# Antibody Fv variants against a putative DNA repair protein from Escherichia coli

Target sequence: MNRTEVHPREVIKRALYHNAAAVVLAHNHPSGEVTPSKADRLITERLVQALGLVDIRVPDHLIVGGSQVFSFAEHGLL

Starting Fv: VH: QVQLVQSGAEVKKPGASVKVSCKAFGYTFTDHNIHWVRQAPGQGLEWVGWINPLTGATNYAQKFQGRVTMTRDTSISTAYMELSRLRSDDTAVYYCARSVAGFPRFTIWGQGTMVTVSS VL: DIQMTQSPSSVSASVGDRVTIACRASESISDFLNWYQQRPGKAPQLLIYAADLLESGVPSRFSGSGSGTDFTLTINSLQPEDFATYYCQQTFSSPDTFGGGTKLEIK

A model of the two together, with the target as the first chain:
């Protein structure tokens, strides 16, 4: 992830606009390395907490790097 | 307020099965994986596996594959671990623990359930 | 499976001492390492996660460091309530595995 901070308020606004009951998070690592950084794990924790306050579930977070995909749920991170 | 409460101590013979329950209070049960960890008397901690209470998905340590089954009942916010074909070296305190999304870590633990396997 | 080796297996120390406990992984686990304290007859309690992040409510005298294979837990000014057994845990690869524990005893 090479962007500035993700704003939970904006994620919540988008999910509510679309009447979502669940949101799958995804982002790419330009390096191709799919192991989550501390930053990736921190924002995931914060988004799960924030979306949970408005009853929106986060069943997975996917990191994509080249042909590799890391699933937070599959690795027990969710 | 947030807590995990486990079923009581069990005494079993070799070859039997045991089912330990873990009831969640004070949080949304389906939001957090439940892990099971055991500790033989005077010994260290050993991970058994986890269950995702939202989906029912499980992941078991290979050592227990084929002998352990983890289930849950979301209507009563309760997770279960069943261990079959018990042997004396399964004697341990069995803990359930709640993990946290993003950084898996056990922030809340049950009080533990002593399972004794003796002839 | 990733083996976690703790050293020392026990340590004797006095109140006010600085104590360091080591944990070594058999292969790289990045920073996917937690530290727990267990008092006799009690369930473990989380101290440190992600190698160096302090869990909420844990006293600041506890700190963690390391990445890759070598990790340490440090208690900077030992208090009477710190006499317990300490375990590291890797969460990088299934199955989760714990170190063998380090028993911290009063001198």

The target is a putative E. coli DNA repair protein, or possibly one domain of it. The site combines a charged helix bearing K38, R41, L42 and E45 with the C-terminal loop of G76, L77 and L78. In the starting Fv, the light chain faces K38 and R41, heavy CDR-H3 spans the helix and the terminal loop, and CDR-H2 touches G76 and R57.

Binder residues are always labelled heavy or light, and unlabelled residues belong to the target. Numbering is sequential along each chain. All structures and outcomes here come from computation, not from measurement. Each design is built on and compared with the reference, the best design so far, which is initially the starting Fv.

## Heavy V100T

Heavy V100T leaves predicted affinity about the same. In the reference, this CDR-H3 valine rests against E45. Threonine has a similar shape, with a hydroxyl replacing a methyl group, which may be why it is tolerated, but the modelled pose is too uncertain to show its contacts. Valine stays.

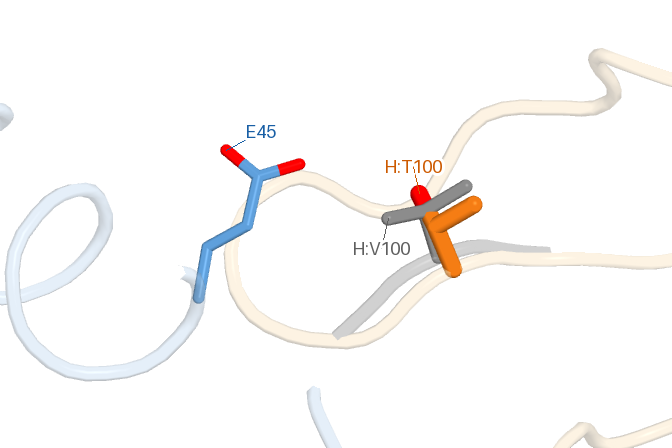
Heavy V100T beside target E45, with the old side chain in gray, the new one in orange and the target in blue. In every panel, a dashed line is a polar contact in that particular model; the description keeps to bonds found in a majority of the models.

## Heavy R105Q and light D52R

With heavy R105Q and light D52R together, predicted binding is weaker. Both original residues form salt bridges, heavy R105 with E45 and light D52 with K38. Glutamine removes the charge from the first pair, while arginine would put a positive charge near the lysine. Either could account for the loss, though no reliable pose is available to check. Neither edit is kept.

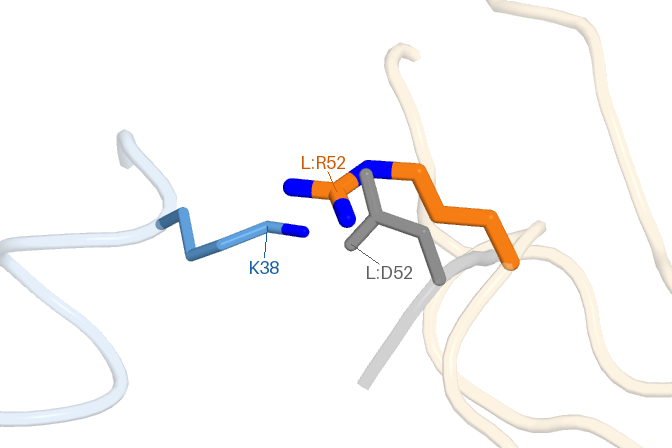
Light D52R beside target K38.

## Heavy W50K and heavy N59Y

The CDR-H2 edits heavy W50K and heavy N59Y make little difference to predicted affinity. Heavy W50 lies against G76, which the lysine only grazes. Heavy N59 hardly reaches E74, and the tyrosine finds no steady partner. Packing of heavy V100 on E45 and light F32 on T35 also disappears, suggesting that these contacts contribute little here. The reference is unchanged.

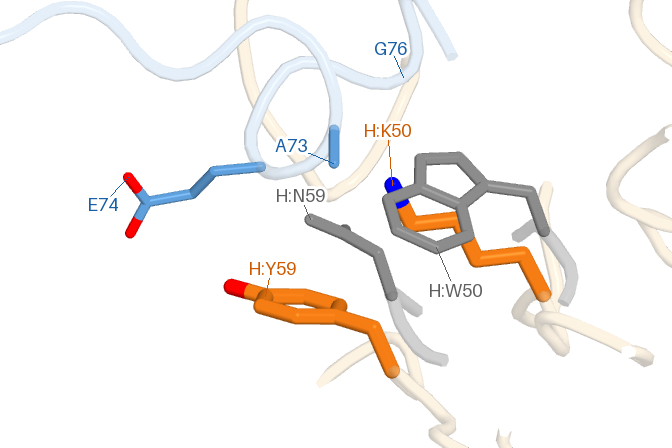
Heavy W50K and heavy N59Y with target A73, E74 and G76.

## Heavy A101V and light F32I

Predicted affinity falls when heavy A101V is combined with light F32I. In the reference, heavy A101 fits against V48 and L78, and light F32 covers T35 and R41. Valine may crowd the alanine's space, and isoleucine lacks a flat ring to lay against arginine. The new pose is uncertain and the two effects cannot be separated. Both edits are dropped.

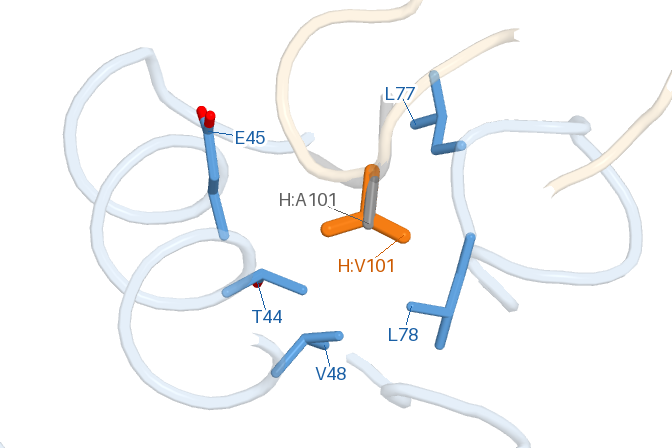
Heavy A101V among target T44, E45, V48, L77 and L78.

## Light F32W

Light F32W raises predicted affinity. Phenylalanine at this CDR-L1 position contacts T35 and R41, whereas tryptophan contacts P36, R41 and L77. Its larger ring system appears to span the gap between the helix and the terminal loop, reaching the leucine while still offering the arginine an aromatic surface. This design becomes the reference.

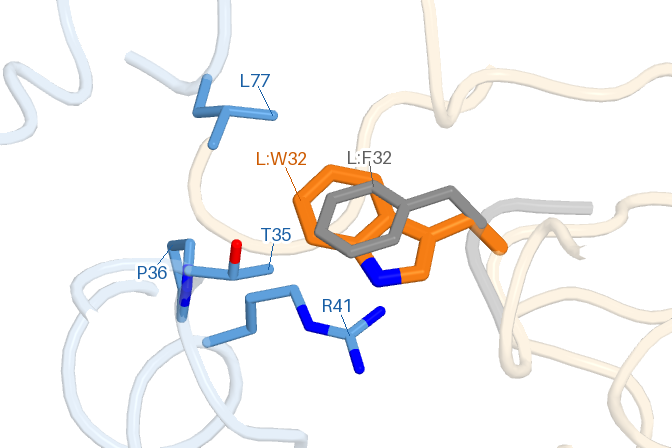
Light F32W with target T35, P36, R41 and L77.

## Light A50D

Predicted binding is stronger with light A50D. The CDR-L2 alanine offers only a backbone hydrogen bond to K38, while aspartate forms salt bridges with K38 and R41. An acid suits this basic patch, although it partly takes over from light D31, which loses its bridges to the same residues.

Elsewhere, heavy D31 pairs with R57, heavy L54 meets P59 and the heavy G102 backbone hydrogen bonds to R41, while light W32 leaves P36. The gain may therefore reflect a wider adjustment as well as the new charge. The edit is carried forward.

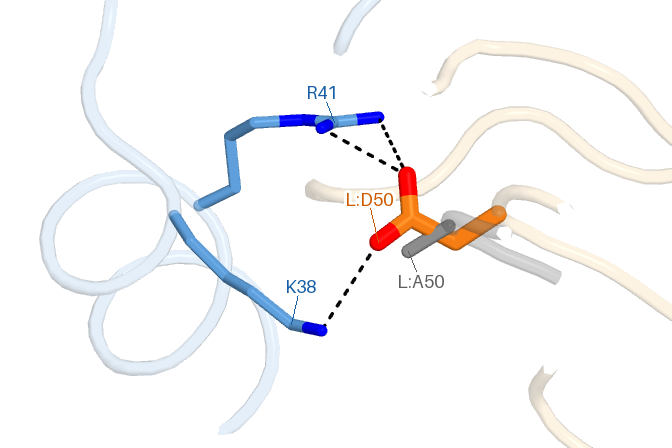
Light A50D beside target K38 and R41.

## Heavy P104I and light S30R

Adding heavy P104I and light S30R makes predicted affinity rise. In CDR-H3, isoleucine keeps proline's contact with L77 and extends to G76. In CDR-L1, where serine has no steady partner, arginine forms a salt bridge with E33 and lies along T35.

Heavy N33 also gains a hydrogen bond to the G76 backbone and light D31 recovers its salt bridges, while the heavy chain loosens its hold on R57 and P59. Better coverage of the terminal loop and the new charge pair are both plausible causes, and this design does not separate them. Both edits enter the reference.

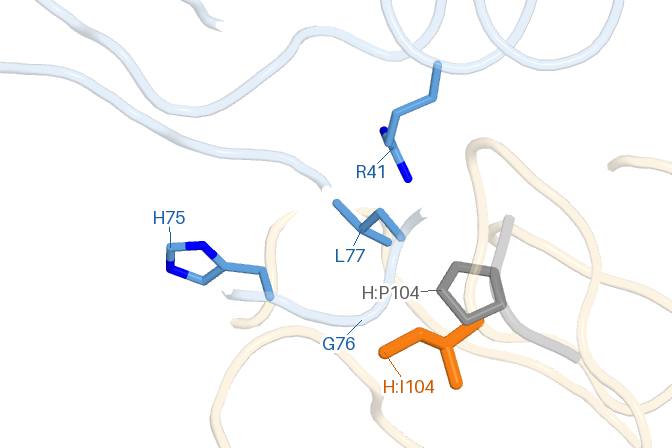
Heavy P104I with target R41, H75, G76 and L77.

## Heavy L54Y and heavy F103G

Heavy L54Y with heavy F103G gives stronger predicted binding. Tyrosine settles against R57, which the leucine only brushes, and aromatic rings generally pair well with arginine. Glycine gives up the phenylalanine's packing on R41 and L42 but makes a main-chain hydrogen bond with the L77 backbone.

Removing the ring may let CDR-H3 and the light chain sit differently: light L53 now meets L42, light W32 meets T35 and light D31 leans on K38. In exchange, heavy A101 leaves V48, and light D31 and light D50 lose their salt bridges to K38. Both edits are kept, with the credit going to the pair.

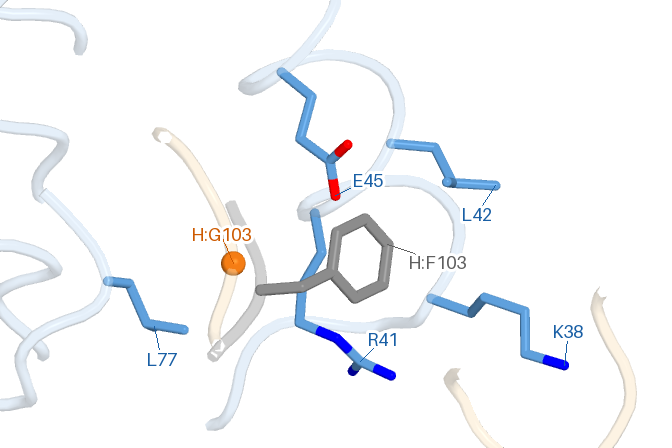
Heavy F103G among target K38, R41, L42, E45 and L77.

## Heavy Y54S and light R30K

Predicted affinity holds steady with heavy Y54S and light R30K. Serine loses the tyrosine's contact with R57, and lysine preserves the E33 salt bridge without covering T35. Neither the ring nor the arginine's extra packing seems essential, at least in this combination. The reference stays as it is.

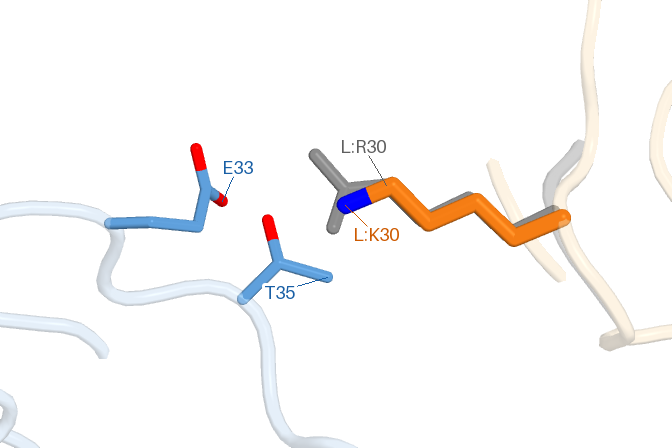
Light R30K beside target E33 and T35.

## Heavy G103A

Heavy G103A has no clear effect on predicted binding. Alanine makes the same backbone hydrogen bond with L77 as glycine. The position evidently has room for a methyl group and does not seem to need glycine's unusual flexibility. Glycine is retained.

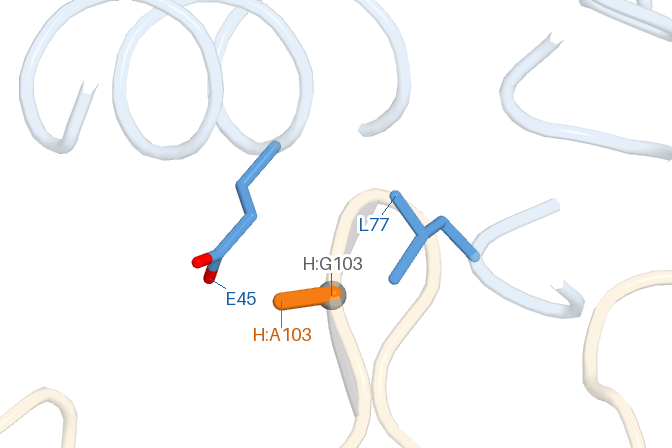
Heavy G103A with target E45 and L77.

## Heavy N33Q and heavy I104Q

Together, heavy N33Q and heavy I104Q weaken predicted binding. Heavy N33, in CDR-H1, hydrogen bonds to the backbones of G76 and L78. The longer glutamine touches both residues but keeps only the bond to L78. At heavy position 104, glutamine merely skims H75, G76 and L77, replacing isoleucine's nonpolar packing on the latter two.

A poorer fit around the terminal loop is the likely cause, through either edit or both, despite a new hydrogen bond from heavy Y54 to R57. The design is set aside.

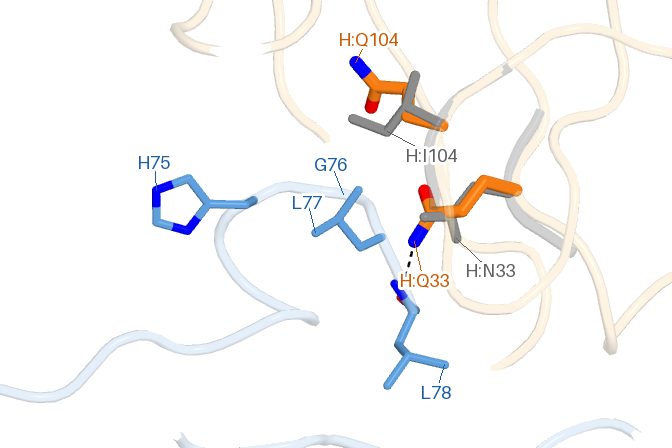
Heavy N33Q and heavy I104Q with target H75, G76, L77 and L78.

## Heavy V100K and heavy G102D

Predicted affinity falls sharply with heavy V100K and heavy G102D. In the reference, heavy V100 is only just in reach of E45 and L77, while heavy G102 bonds backbone to backbone with L77. The variant has no dependable pose. One possibility is that larger, charged side chains cannot fit where the two backbones approach so closely. Neither edit is carried forward.

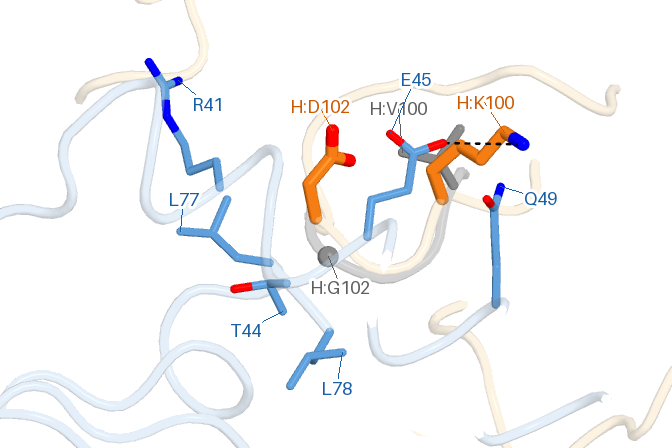
Heavy V100K and heavy G102D among target R41, T44, E45, Q49, L77 and L78.

## Light R30G

Light R30G leaves predicted binding essentially level. Glycine loses both the E33 salt bridge and the T35 contact, while heavy Y54 gains a hydrogen bond to R57. The charge pair appears dispensable, as salt bridges open to water often are. This hints that heavy P104I matters more than light S30R in their shared gain, although the background here differs. The reference keeps arginine.

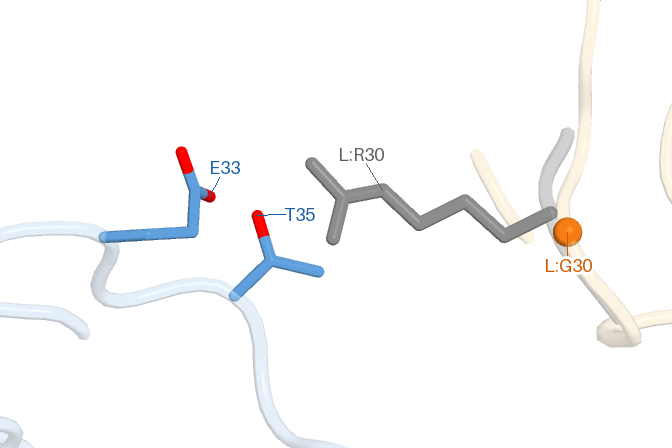
Light R30G beside target E33 and T35.

## Heavy R105H

Heavy R105H lowers predicted affinity. Arginine forms a salt bridge with E45, whereas histidine, shorter and mostly neutral, makes no steady contact. New contacts from heavy Y54 to R57, heavy V100 to E45 and heavy A101 to V48 do not make up the difference. This single edit points to an important salt bridge and agrees with the earlier design containing heavy R105Q. Arginine stays.

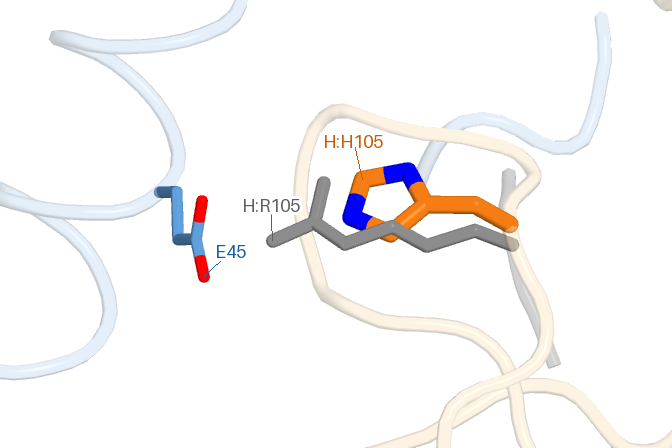
Heavy R105H beside target E45.

## Heavy T107I and light D50A

With heavy T107I and light D50A, predicted affinity is about unchanged. Neither residue at heavy position 107 engages the target. At light position 50, alanine loses the R41 salt bridge but keeps the backbone hydrogen bond to K38 and rests against that lysine. It also removes a negative charge near E45, which may offset the loss.

Elsewhere, light W32 leaves T35 and heavy Y54 hydrogen bonds to R57. Aspartate's earlier advantage seems to depend on context, since in this reference it no longer bridges to K38. Neither edit is adopted.

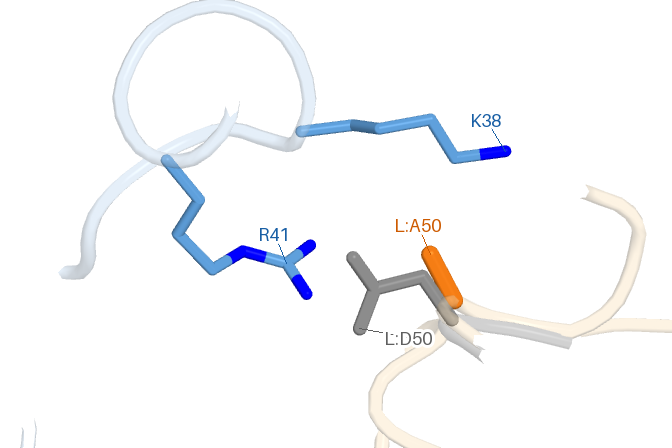
Light D50A with target K38 and R41.

## Heavy N52K and light D50A

Pairing heavy N52K with light D50A yields much the same predicted binding as the reference. The CDR-H2 asparagine scarcely reaches L78, while the longer lysine hydrogen bonds to the backbones of A73 and L78. Light A50 again trades the R41 bridge and the like charge near E45 for packing on K38. The lysine's bonds bring no evident benefit, perhaps because they only replace bonds to water. The reference stands.

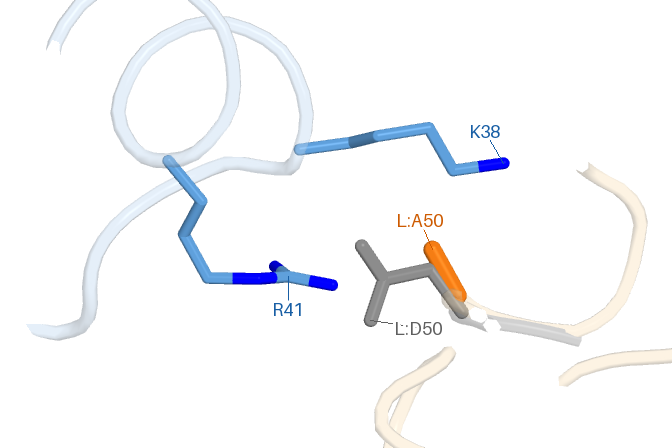
Light D50A beside target K38 and R41.

## Heavy V100R and heavy G102Q

Predicted binding is far weaker with heavy V100R and heavy G102Q. Arginine turns valine's marginal contact into a salt bridge with E45, glutamine presses against T44, E45 and L78, and light D31 regains its bridge to K38. However, the backbone hydrogen bond between heavy G102 and L77 is gone.

Both designs that replace this glycine suffer large losses, suggesting that close backbone pairing outweighs added side-chain contacts. Both also put a long, positive residue at heavy position 100, so the cause is not isolated. The edits are discarded.

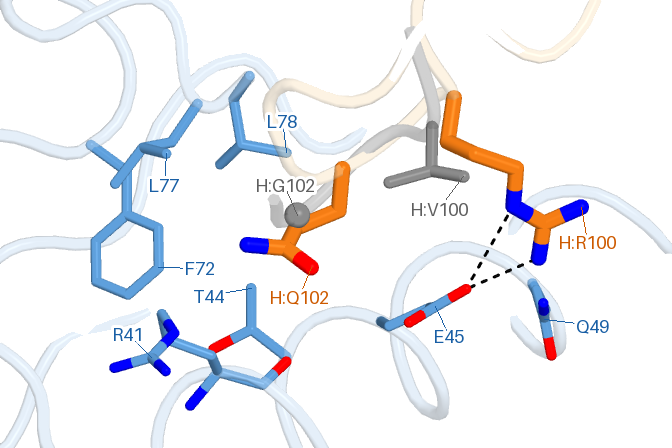
Heavy V100R and heavy G102Q among target R41, T44, E45, Q49, F72, L77 and L78.

## Light D50W and light L53E

Light D50W and light L53E produce no appreciable shift in predicted affinity. Tryptophan exchanges aspartate's polar contacts for broad packing across K38, R41, L42 and E45. Glutamate exchanges leucine's contact with L42 for a salt bridge to K38, and light D31 stops leaning on that lysine. The two CDR-L2 positions roughly swap roles, which may explain the even result. The reference is retained.

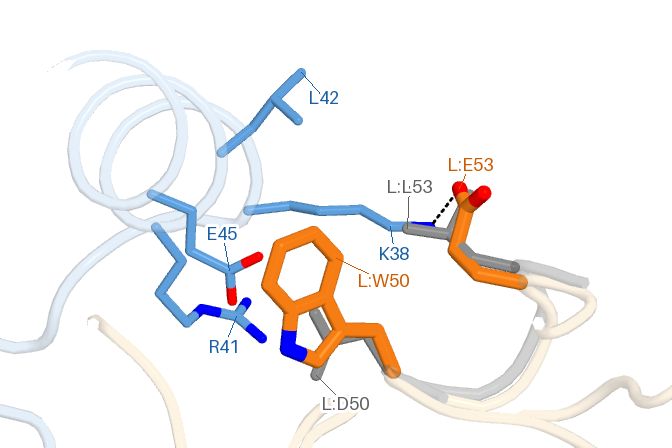
Light D50W and light L53E with target K38, R41, L42 and E45.

## The final design

The best design overall is the reference established by heavy L54Y and heavy F103G, which also carries heavy P104I, light S30R, light F32W and light A50D. Its predicted binding is far stronger than that of the starting Fv, and its interface is modelled with confidence.

Final Fv: VH: QVQLVQSGAEVKKPGASVKVSCKAFGYTFTDHNIHWVRQAPGQGLEWVGWINPYTGATNYAQKFQGRVTMTRDTSISTAYMELSRLRSDDTAVYYCARSVAGGIRFTIWGQGTMVTVSS VL: DIQMTQSPSSVSASVGDRVTIACRASESIRDWLNWYQQRPGKAPQLLIYDADLLESGVPSRFSGSGSGTDFTLTINSLQPEDFATYYCQQTFSSPDTFGGGTKLEIK

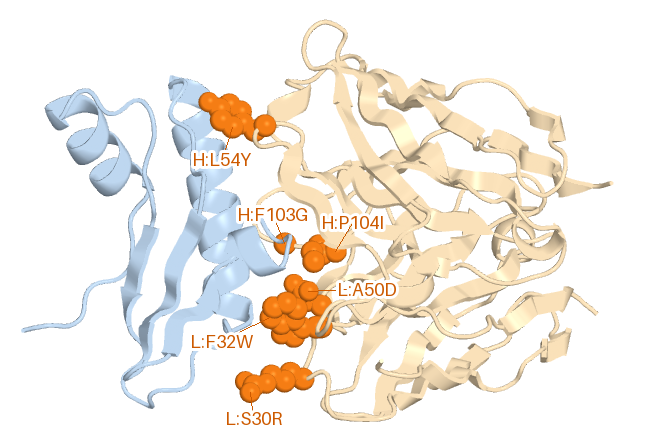
The whole final complex, with the target in pale blue, the binder in pale orange and side chains that differ from the start as orange spheres.

## What this target wants from a binder

At the terminal loop, the predictions favor close backbone pairing with nonpolar packing around it. That means glycine at heavy 102 and glycine or alanine at heavy 103 to pair with L77, isoleucine at heavy 104 to cover G76 and L77, and asparagine at heavy 33 to bond to the loop's backbone. Most of these preferences rest on paired edits.

At the helix, single edits support tryptophan at light 32, spanning R41 and L77, and arginine at heavy 105, reaching E45. Acidic residues at light 31 and light 52 complement R41 and K38, though neither is tested alone. Aspartate at light 50 helps in one background, but alanine and tryptophan are tolerated in later combinations. Light 30 and the CDR-H2 positions tried also appear permissive.

The predictions argue against removing the charge that faces E45, putting glutamine at both heavy 33 and heavy 104, or combining a larger heavy 101 with a nonaromatic light 32. They argue most strongly against placing larger polar or charged residues at heavy 100 and heavy 102 together, even when those residues add contacts.